Shaping a minibinder against a Hypoxylaceae Ecp2 domain protein

The target was an Ecp2 effector protein domain-containing protein from Hypoxylaceae.

Target sequence: MKISTFLVLAFGAVTGFGVQLSEDISDGLFTAEIGSGKLKNLEMLALHERAEPADIATTPNPQFRSRIMQRKLPVTQASCSDFLFVDSADYVQSLQKLQDYCNAGPYVKSKGIIGFKVGSSVAYMCNYGKRIQCLTDELNDDMNTLNSRCHSQQKTGFVWHKGVKKTYGRSLLTETICGNI

Starting minibinder: NEEDAEELRRLVRIARANLQEINEENEEDKDDEYYKYMREGIEDLAEDIEEAAEQGDLQELRRIVLILQ

The predicted pose of the binder on its target:
């Protein structure tokens, strides 16, 4: 019987160390490091003061942001959980706050995670490559892909983009994120 | 006013240095679609830095420095 062979191949290829969040982190914006198996440090990253969407939308700078907003990344993989659902109210808040943060296009460290936790619900991005921006249009495209693919606006899941080495997803606090791509 | 001018010069130096660091990390694989994707974001921020510097927009420069952290 060679059952142990599958165990070796299941999660070893990428150093397959997602991050499991703990209930000990407070609600809010957080960062973590992929590959440590744990959150490295949670920081309450300062929101960009006075960088309201309305201000951005009314200045000439939105022309460059419009080019970024028109980018549509090829989907490599969209994965839906079988039976796990975010809390609808908490998820809407976590998503909206992450959208507000990523509207500015902040850079996420190599092998970094950025996310927003509200209660048991998390919206997040994984960066498996070099320092790279979190972008709200990409987040929104991927949440829409999950809504369509999972036939649910609350089922947990993620969308992997191999070409830019980024994942956007939504999860429960009890799930491991940024481990299965 | 002179405090604002000094702060402007400081923020411009920091923003340029941080963006240059990201740019240097990106230079390894110039023909790759990954490189091209990242290049677009770097060039956009470089333009934003110079525009904010020309206009003396301290709040925009502070925003850009936070983005580049």
């Amino acid at each position: 019987m060679k059952i142990s062979t599958f165990l070796v191949l299941a999660f070893g290829a990428v150093t397959g160390f997602g991050v499991q969040l703990s209930e000990d982190i407070s609600d809010g914006l957080f960062t973590a490091e992929i590959g440590s198996g744990k959150l490295k440090n949670l920081e309450m990253l300062a929101l960009h003061e006075r960088a309201e969407p309305a201000d951005i939308a009314t200045t000439p700078n939105p022309q460059f942001r419009s080019r970024i907003m028109q980018r549509k990344l090829p989907v490599t993989q969209a994965s839906c959980s079988d039976f796990l659902f975010v809390d609808s109210a908490d998820y809407v808040q976590s998503l909206q706050k992450l959208q507000d943060y990523c509207n500015a296009g902040p850079y996420v460290k190599s092998k970094g995670i950025i996310g927003f936790k509200v209660g048991s619900s998390v919206a997040y991005m994984c960066n498996y490559g070099k320092r790279i921006q979190c972008l709200t249009d990409e987040l929104n495209d991927d949440m829409n892909t999950l809504n369509s693919r999972c036939h649910s606006q609350q089922k947990t899941g993620f969308v992997w983009h191999k070409g830019v080495k980024k994942t956007y997803g939504r999860s429960l606090l009890t799930e491991t994120i940024c481990g299965n791509i | 006013n002179e405090e604002d001018a000094e702060e402007l010069r400081r923020l411009v130096r920091i923003a340029r240095a941080n963006l240059q660091e990201i740019n240097e990390e990106n230079e390894e694989d110039k023909d790759d679609e990954y490189y091209k994707y990242m290049r677009e974001g770097i060039e956009d921020l470089a333009e934003d830095i110079e525009e904010a510097a020309e206009q003396g927009d301290l709040q925009e420069l502070r925003r850009i420095v936070l983005i580049l952290q």

All structures and binding outcomes described here were computed, and none was measured.

The first variant, I42L/I67N, had a neutral influence on predicted binding. On the binder's second helix, leucine 42 only grazed target Y107, as isoleucine had. On the third helix, N67 preserved the packing against target A104 and P106 and the backbone hydrogen bond with Y107, and added hydrogen bonds to target R50 and the backbone of A104. However, the pose shifted and binder D44 lost its salt bridge to target R67, so gains and losses may have cancelled. The starting design remained the reference, the best design so far.

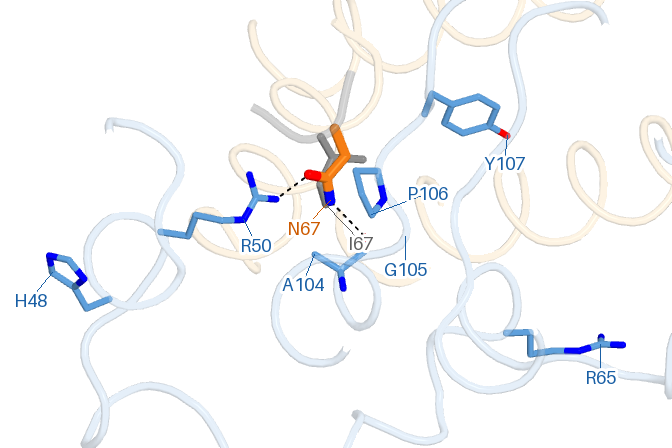
I67N with target A104, P106, Y107 and R50, showing the old side chain in gray, the new one in orange and target residues in blue. Dashes in these pictures mark polar contacts in a single prediction; only those that persist from model to model count as bonds in the text.

E21R/Y34S rendered the binder far less potent in the prediction, and was dropped. E21, on the first helix, had formed a salt bridge with target R131. Y34, on the second, had lain against target K130, V164 and K165 while hydrogen bonding to the K130 backbone. The variant could not be placed reliably on the target. Arginine would face a like charge and serine could not span the tyrosine's surface, so either replacement might have contributed.

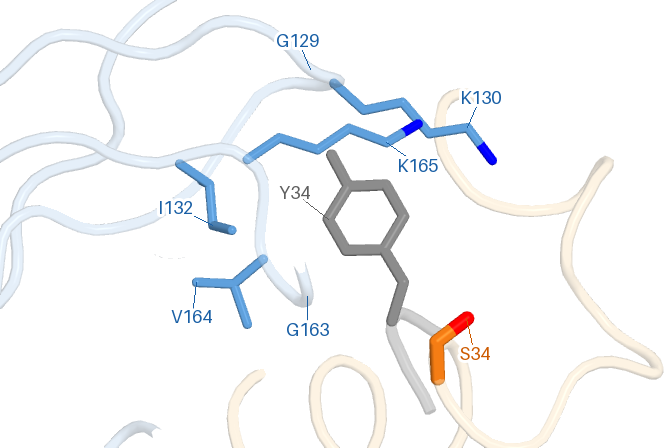
Y34S near target K130, V164 and K165, with the variant laid onto the earlier design's pose.

Given K30D/E60D, the model expected improved binding, and this variant became the reference. Binder position 30, in a loop, had no lasting contact with the target before or after. On the third helix, E60 had brushed target N61, whereas D60 made no consistent contact. Elsewhere, binder L66 came to rest against target L47. These contacts offer little explanation, although a more negative binder might suit a site rich in lysine and arginine.

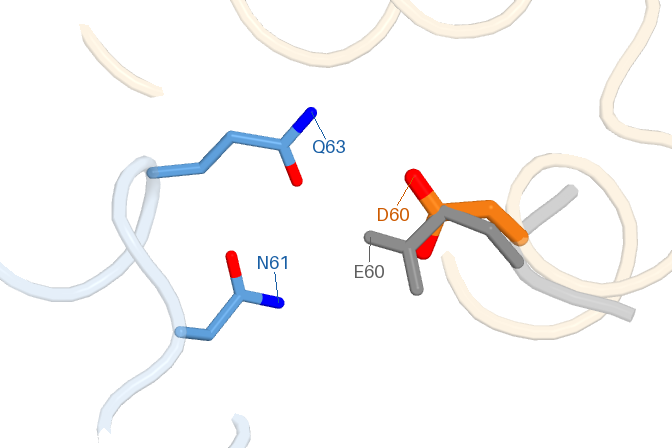
E60D with target N61 and Q63.

The L45N variant was predicted to show stronger binding than the reference, and the replacement was carried forward. The leucine, on the binder's second helix, had packed against target Y107, while asparagine only skimmed Y107 and Q133. The binder's terminal Q69 also gained a backbone hydrogen bond to target R131. A polar amide may be more comfortable than leucine beside a tyrosine hydroxyl and a glutamine, though its light contacts do not establish this.

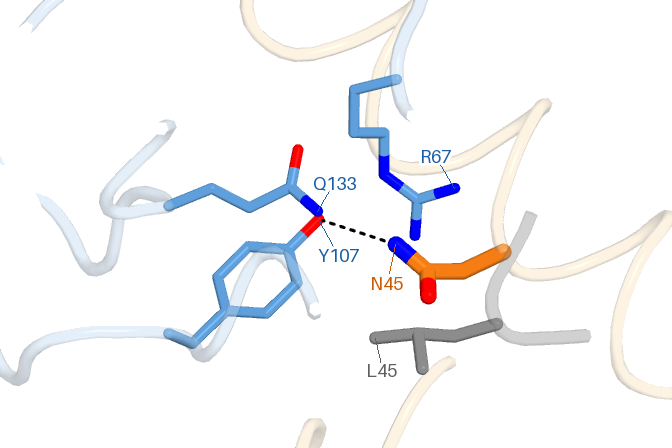
L45N with target Y107, Q133 and R67.

The G41S/R63N variant looked like a better binder in the prediction and became the new reference. G41, on the binder's second helix, had hardly reached target Y107 and Q133. In a shifted pose, serine hydrogen bonded to target R71 and Q133, a natural role for a small hydroxyl side chain between polar partners. Binder position 63, on the third helix, had no persistent contact as arginine or asparagine. The serine offers the more visible explanation, but removing a positive charge could also have helped, and the two were never tested apart.

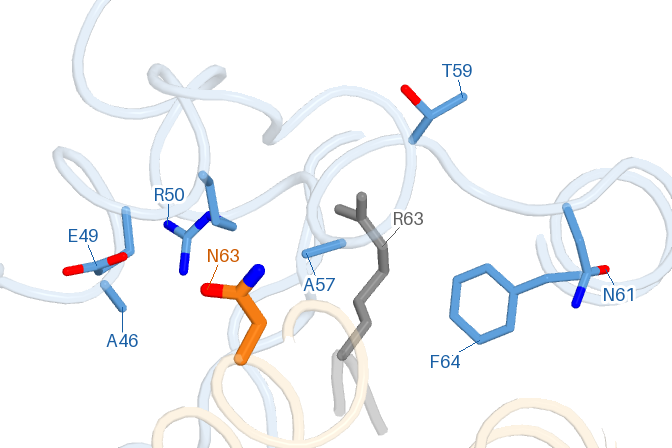
R63N with target residues including E49, R50, N61 and F64.

Y34D/D60F disfavored binding in the model and was not kept. Aspartate 34 formed a salt bridge with target K130 and a backbone hydrogen bond with G163, but gave up the tyrosine's packing against I132, V164 and K165. F60 found a new contact with target F64, and binder N26 and E47 picked up polar contacts with target K130 and R67, respectively. The additions may have been worth less than the lost aromatic surface, although the replacement at 60 could share responsibility.

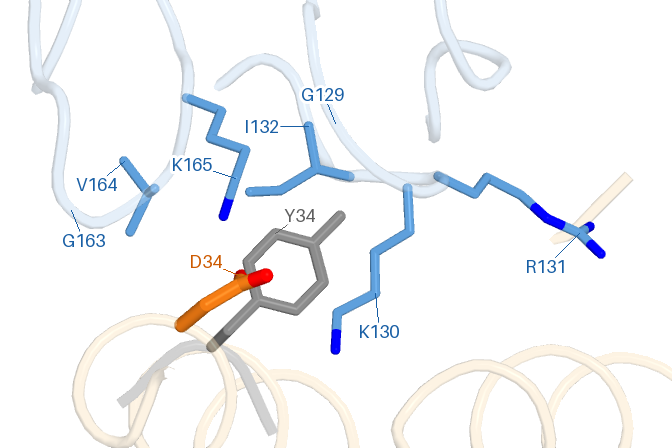
Y34D with target K130, I132, G163, V164 and K165.

I22T rendered the binder much less potent by prediction, so isoleucine stayed. I22, on the first helix, had packed against the ring of target Y107. With threonine, the model no longer settled on a credible complex. Threonine is branched like isoleucine but smaller and polar, which suggests that nonpolar bulk was needed here, either to cover the ring or to support the binder's own helices.

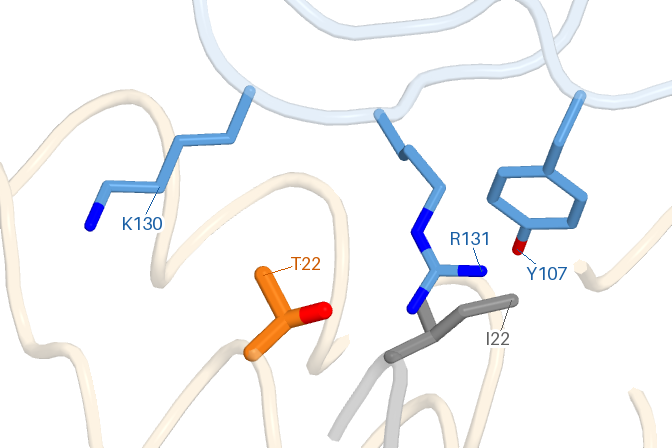
I22T near target Y107, K130 and R131, with the variant laid onto the earlier design's pose.

Given I67H, the model expected sharply diminished binding, and the reference stood. Histidine retained the isoleucine's contacts with target A104 and P106 and the backbone hydrogen bond with Y107. Farther away, binder S41 lost its hydrogen bond to target R71. The local contacts do not explain so large a drop. Since asparagine had been tolerated in an earlier pair, the shape of the ring is a likelier problem than polarity alone.

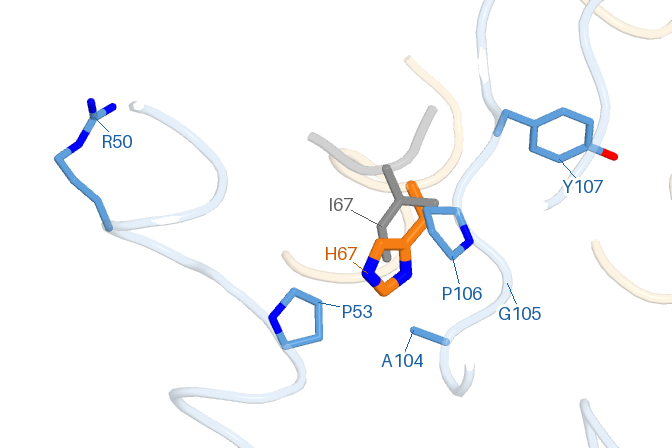
I67H with target A104, G105, P106 and Y107.

The Y37E variant was expected to bind far more weakly than the reference, and it was discarded. Y37, on the binder's second helix, had nestled among target R71, L73, I132 and V164 and hydrogen bonded to E138 and K166. Glutamate instead lay against target R67 and I68 in a shifted pose, while binder Y34 left K130 and K165 and took up contacts with L73 and E138. That one tyrosine moved toward the other's former place suggests that this site favors an aromatic ring tipped with a hydroxyl.

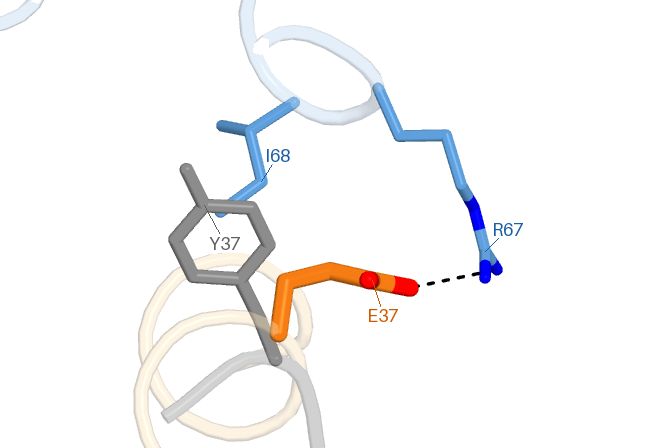
Y37E with target R67 and I68, with the old binder laid onto the new pose.

The E25D/Q69L variant looked like a far worse binder in the prediction and was set aside. E25, on the binder's first helix, had made a salt bridge with target R131, and Q69 had reached the same residue through a backbone hydrogen bond. No dependable pose emerged for the variant. Aspartate keeps the charge and leucine can still bond through its backbone, so the old contacts did not readily explain the result or single out a cause.

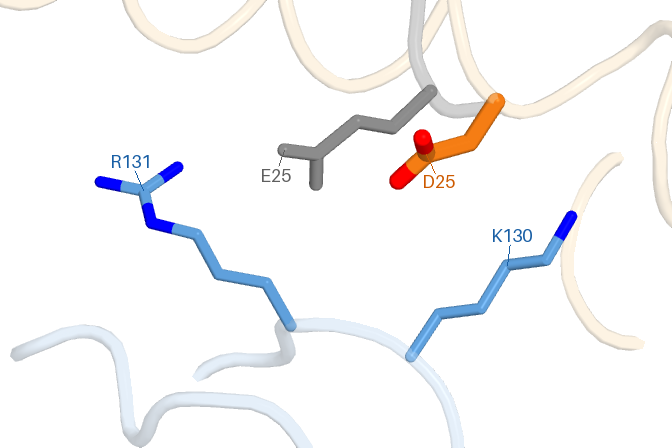
E25D with target K130 and R131.

E40M was predicted to have a neutral influence on binding, leaving the reference unchanged. E40, on the binder's second helix, made only glancing contact with target R71 in the reference. Methionine packed against target M69 and R71, and binder E47 gained a salt bridge to target R67. The new packing may simply have offset the loss of a negative charge near arginine.

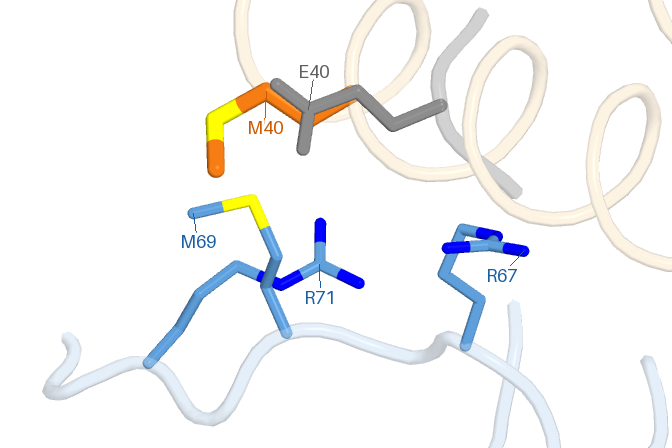
E40M with target R67, M69 and R71.

E28Q rendered the binder neither more nor less potent in the model, and was not adopted. E28, on the first helix, had no regular partner on the target, and glutamine merely brushed target K130. The position seemed too peripheral for its charge to matter much.

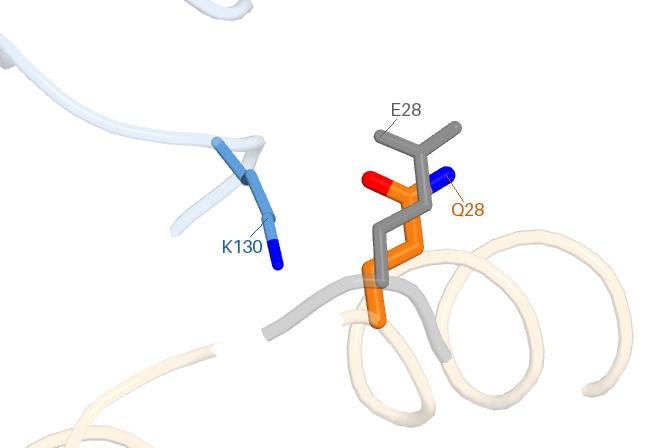
E28Q with target K130.

Given E21R alone, the model expected diminished binding, so glutamate was retained. The salt bridge to target R131 disappeared, leaving the two arginines in only faint contact, as would be expected of like charges. The drop was smaller than for E21R/Y34S, hinting that losing Y34 had added to that result, although the reference had changed in between.

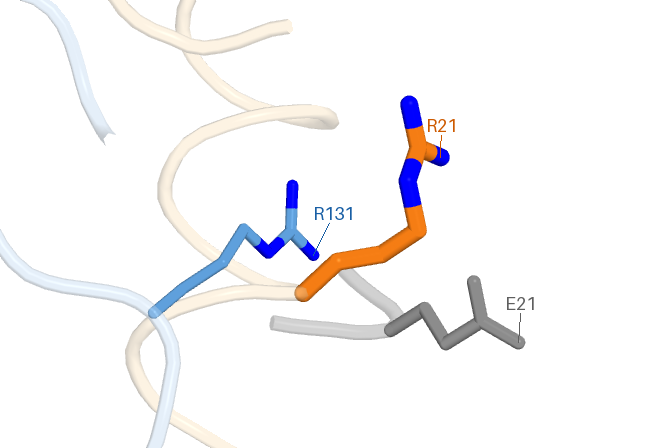
E21R with target R131.

The E25D/I42W variant was predicted to show weaker binding than the reference, and was not kept. D25 maintained the salt bridge to target R131 and added packing and a backbone hydrogen bond with K130. W42 reached target Y107 no better than isoleucine had. Meanwhile, binder S41 lost its hydrogen bond to target R71, and binder K36 came close to that same positive residue. The bulky tryptophan may have disturbed the seating of the second helix, but this pair could not isolate its effect.

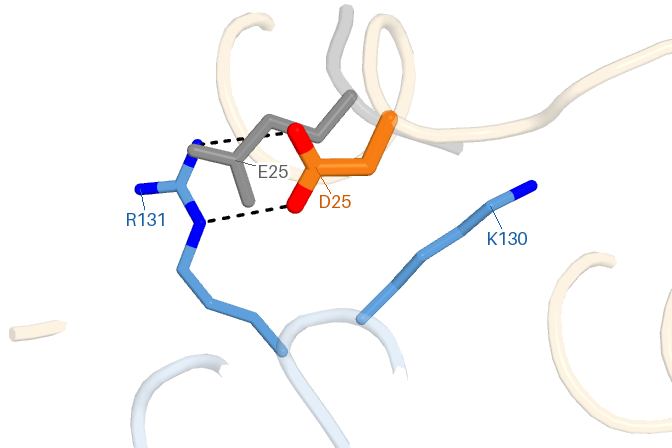
E25D with target K130 and R131.

The E25D/E40M variant looked like neither a better nor a worse binder in the prediction, and the reference stayed. D25 again contacted target K130 and bridged to R131, while M40 leaned on target M69. Because E40M alone had also been neutral, aspartate appeared acceptable at 25. By inference, Q69L and I42W were the likelier sources of the losses in the earlier pairs.

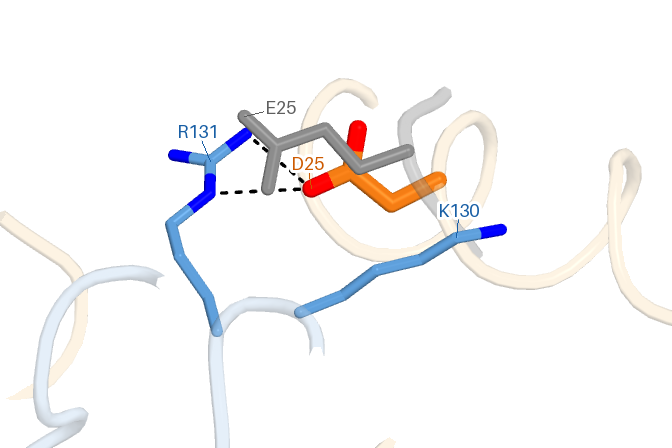
E25D with target K130 and R131.

The best design overall carried K30D/G41S/L45N/E60D/R63N. It was predicted to bind far better than the starting design, with a confidently modelled interface in which binder N45 now hydrogen bonded to target Y107.

Final minibinder: NEEDAEELRRLVRIARANLQEINEENEEDDDDEYYKYMRESIEDNAEDIEEAAEQGDLQDLRNIVLILQ

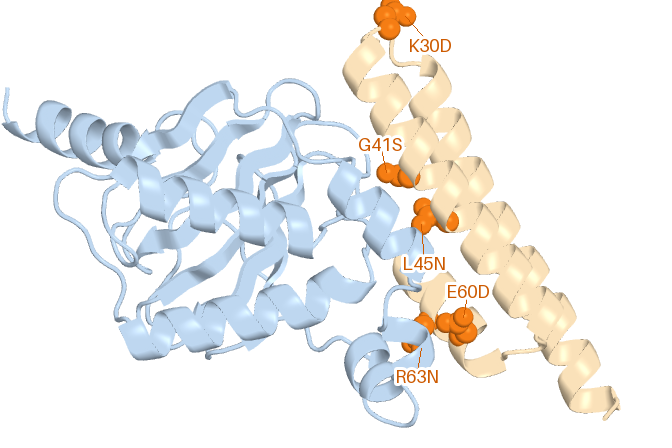
The whole final complex, with the target in pale blue, the binder in pale orange and the side chains that differ from the start as orange spheres.

For this target, the predictions favored an interface built around binder Y37, set among target L73, I132 and V164 with hydrogen bonds to E138 and K166. Y34 and M38 extended that packing over target I132. Around target Y107, they favored nonpolar bulk at binder position 22, and the best design held I67 and L68 there too, with the backbone of I67 bonded to the target.

The polar partners mattered as well. The predictions favored glutamate at binder position 21 and either acid at 25, both facing target R131, and asparagine over leucine at 45. In the best design, S41 sat between target R71 and Q133, and D44 paired with R71. Binder positions 28 and 40 tolerated the replacements tried. The predictions argued against arginine at 21, threonine at 22, glutamate at 37 and histidine at 67. Less certainly, because these came in pairs, they also discouraged small residues at 34, tryptophan at 42 and leucine at 69.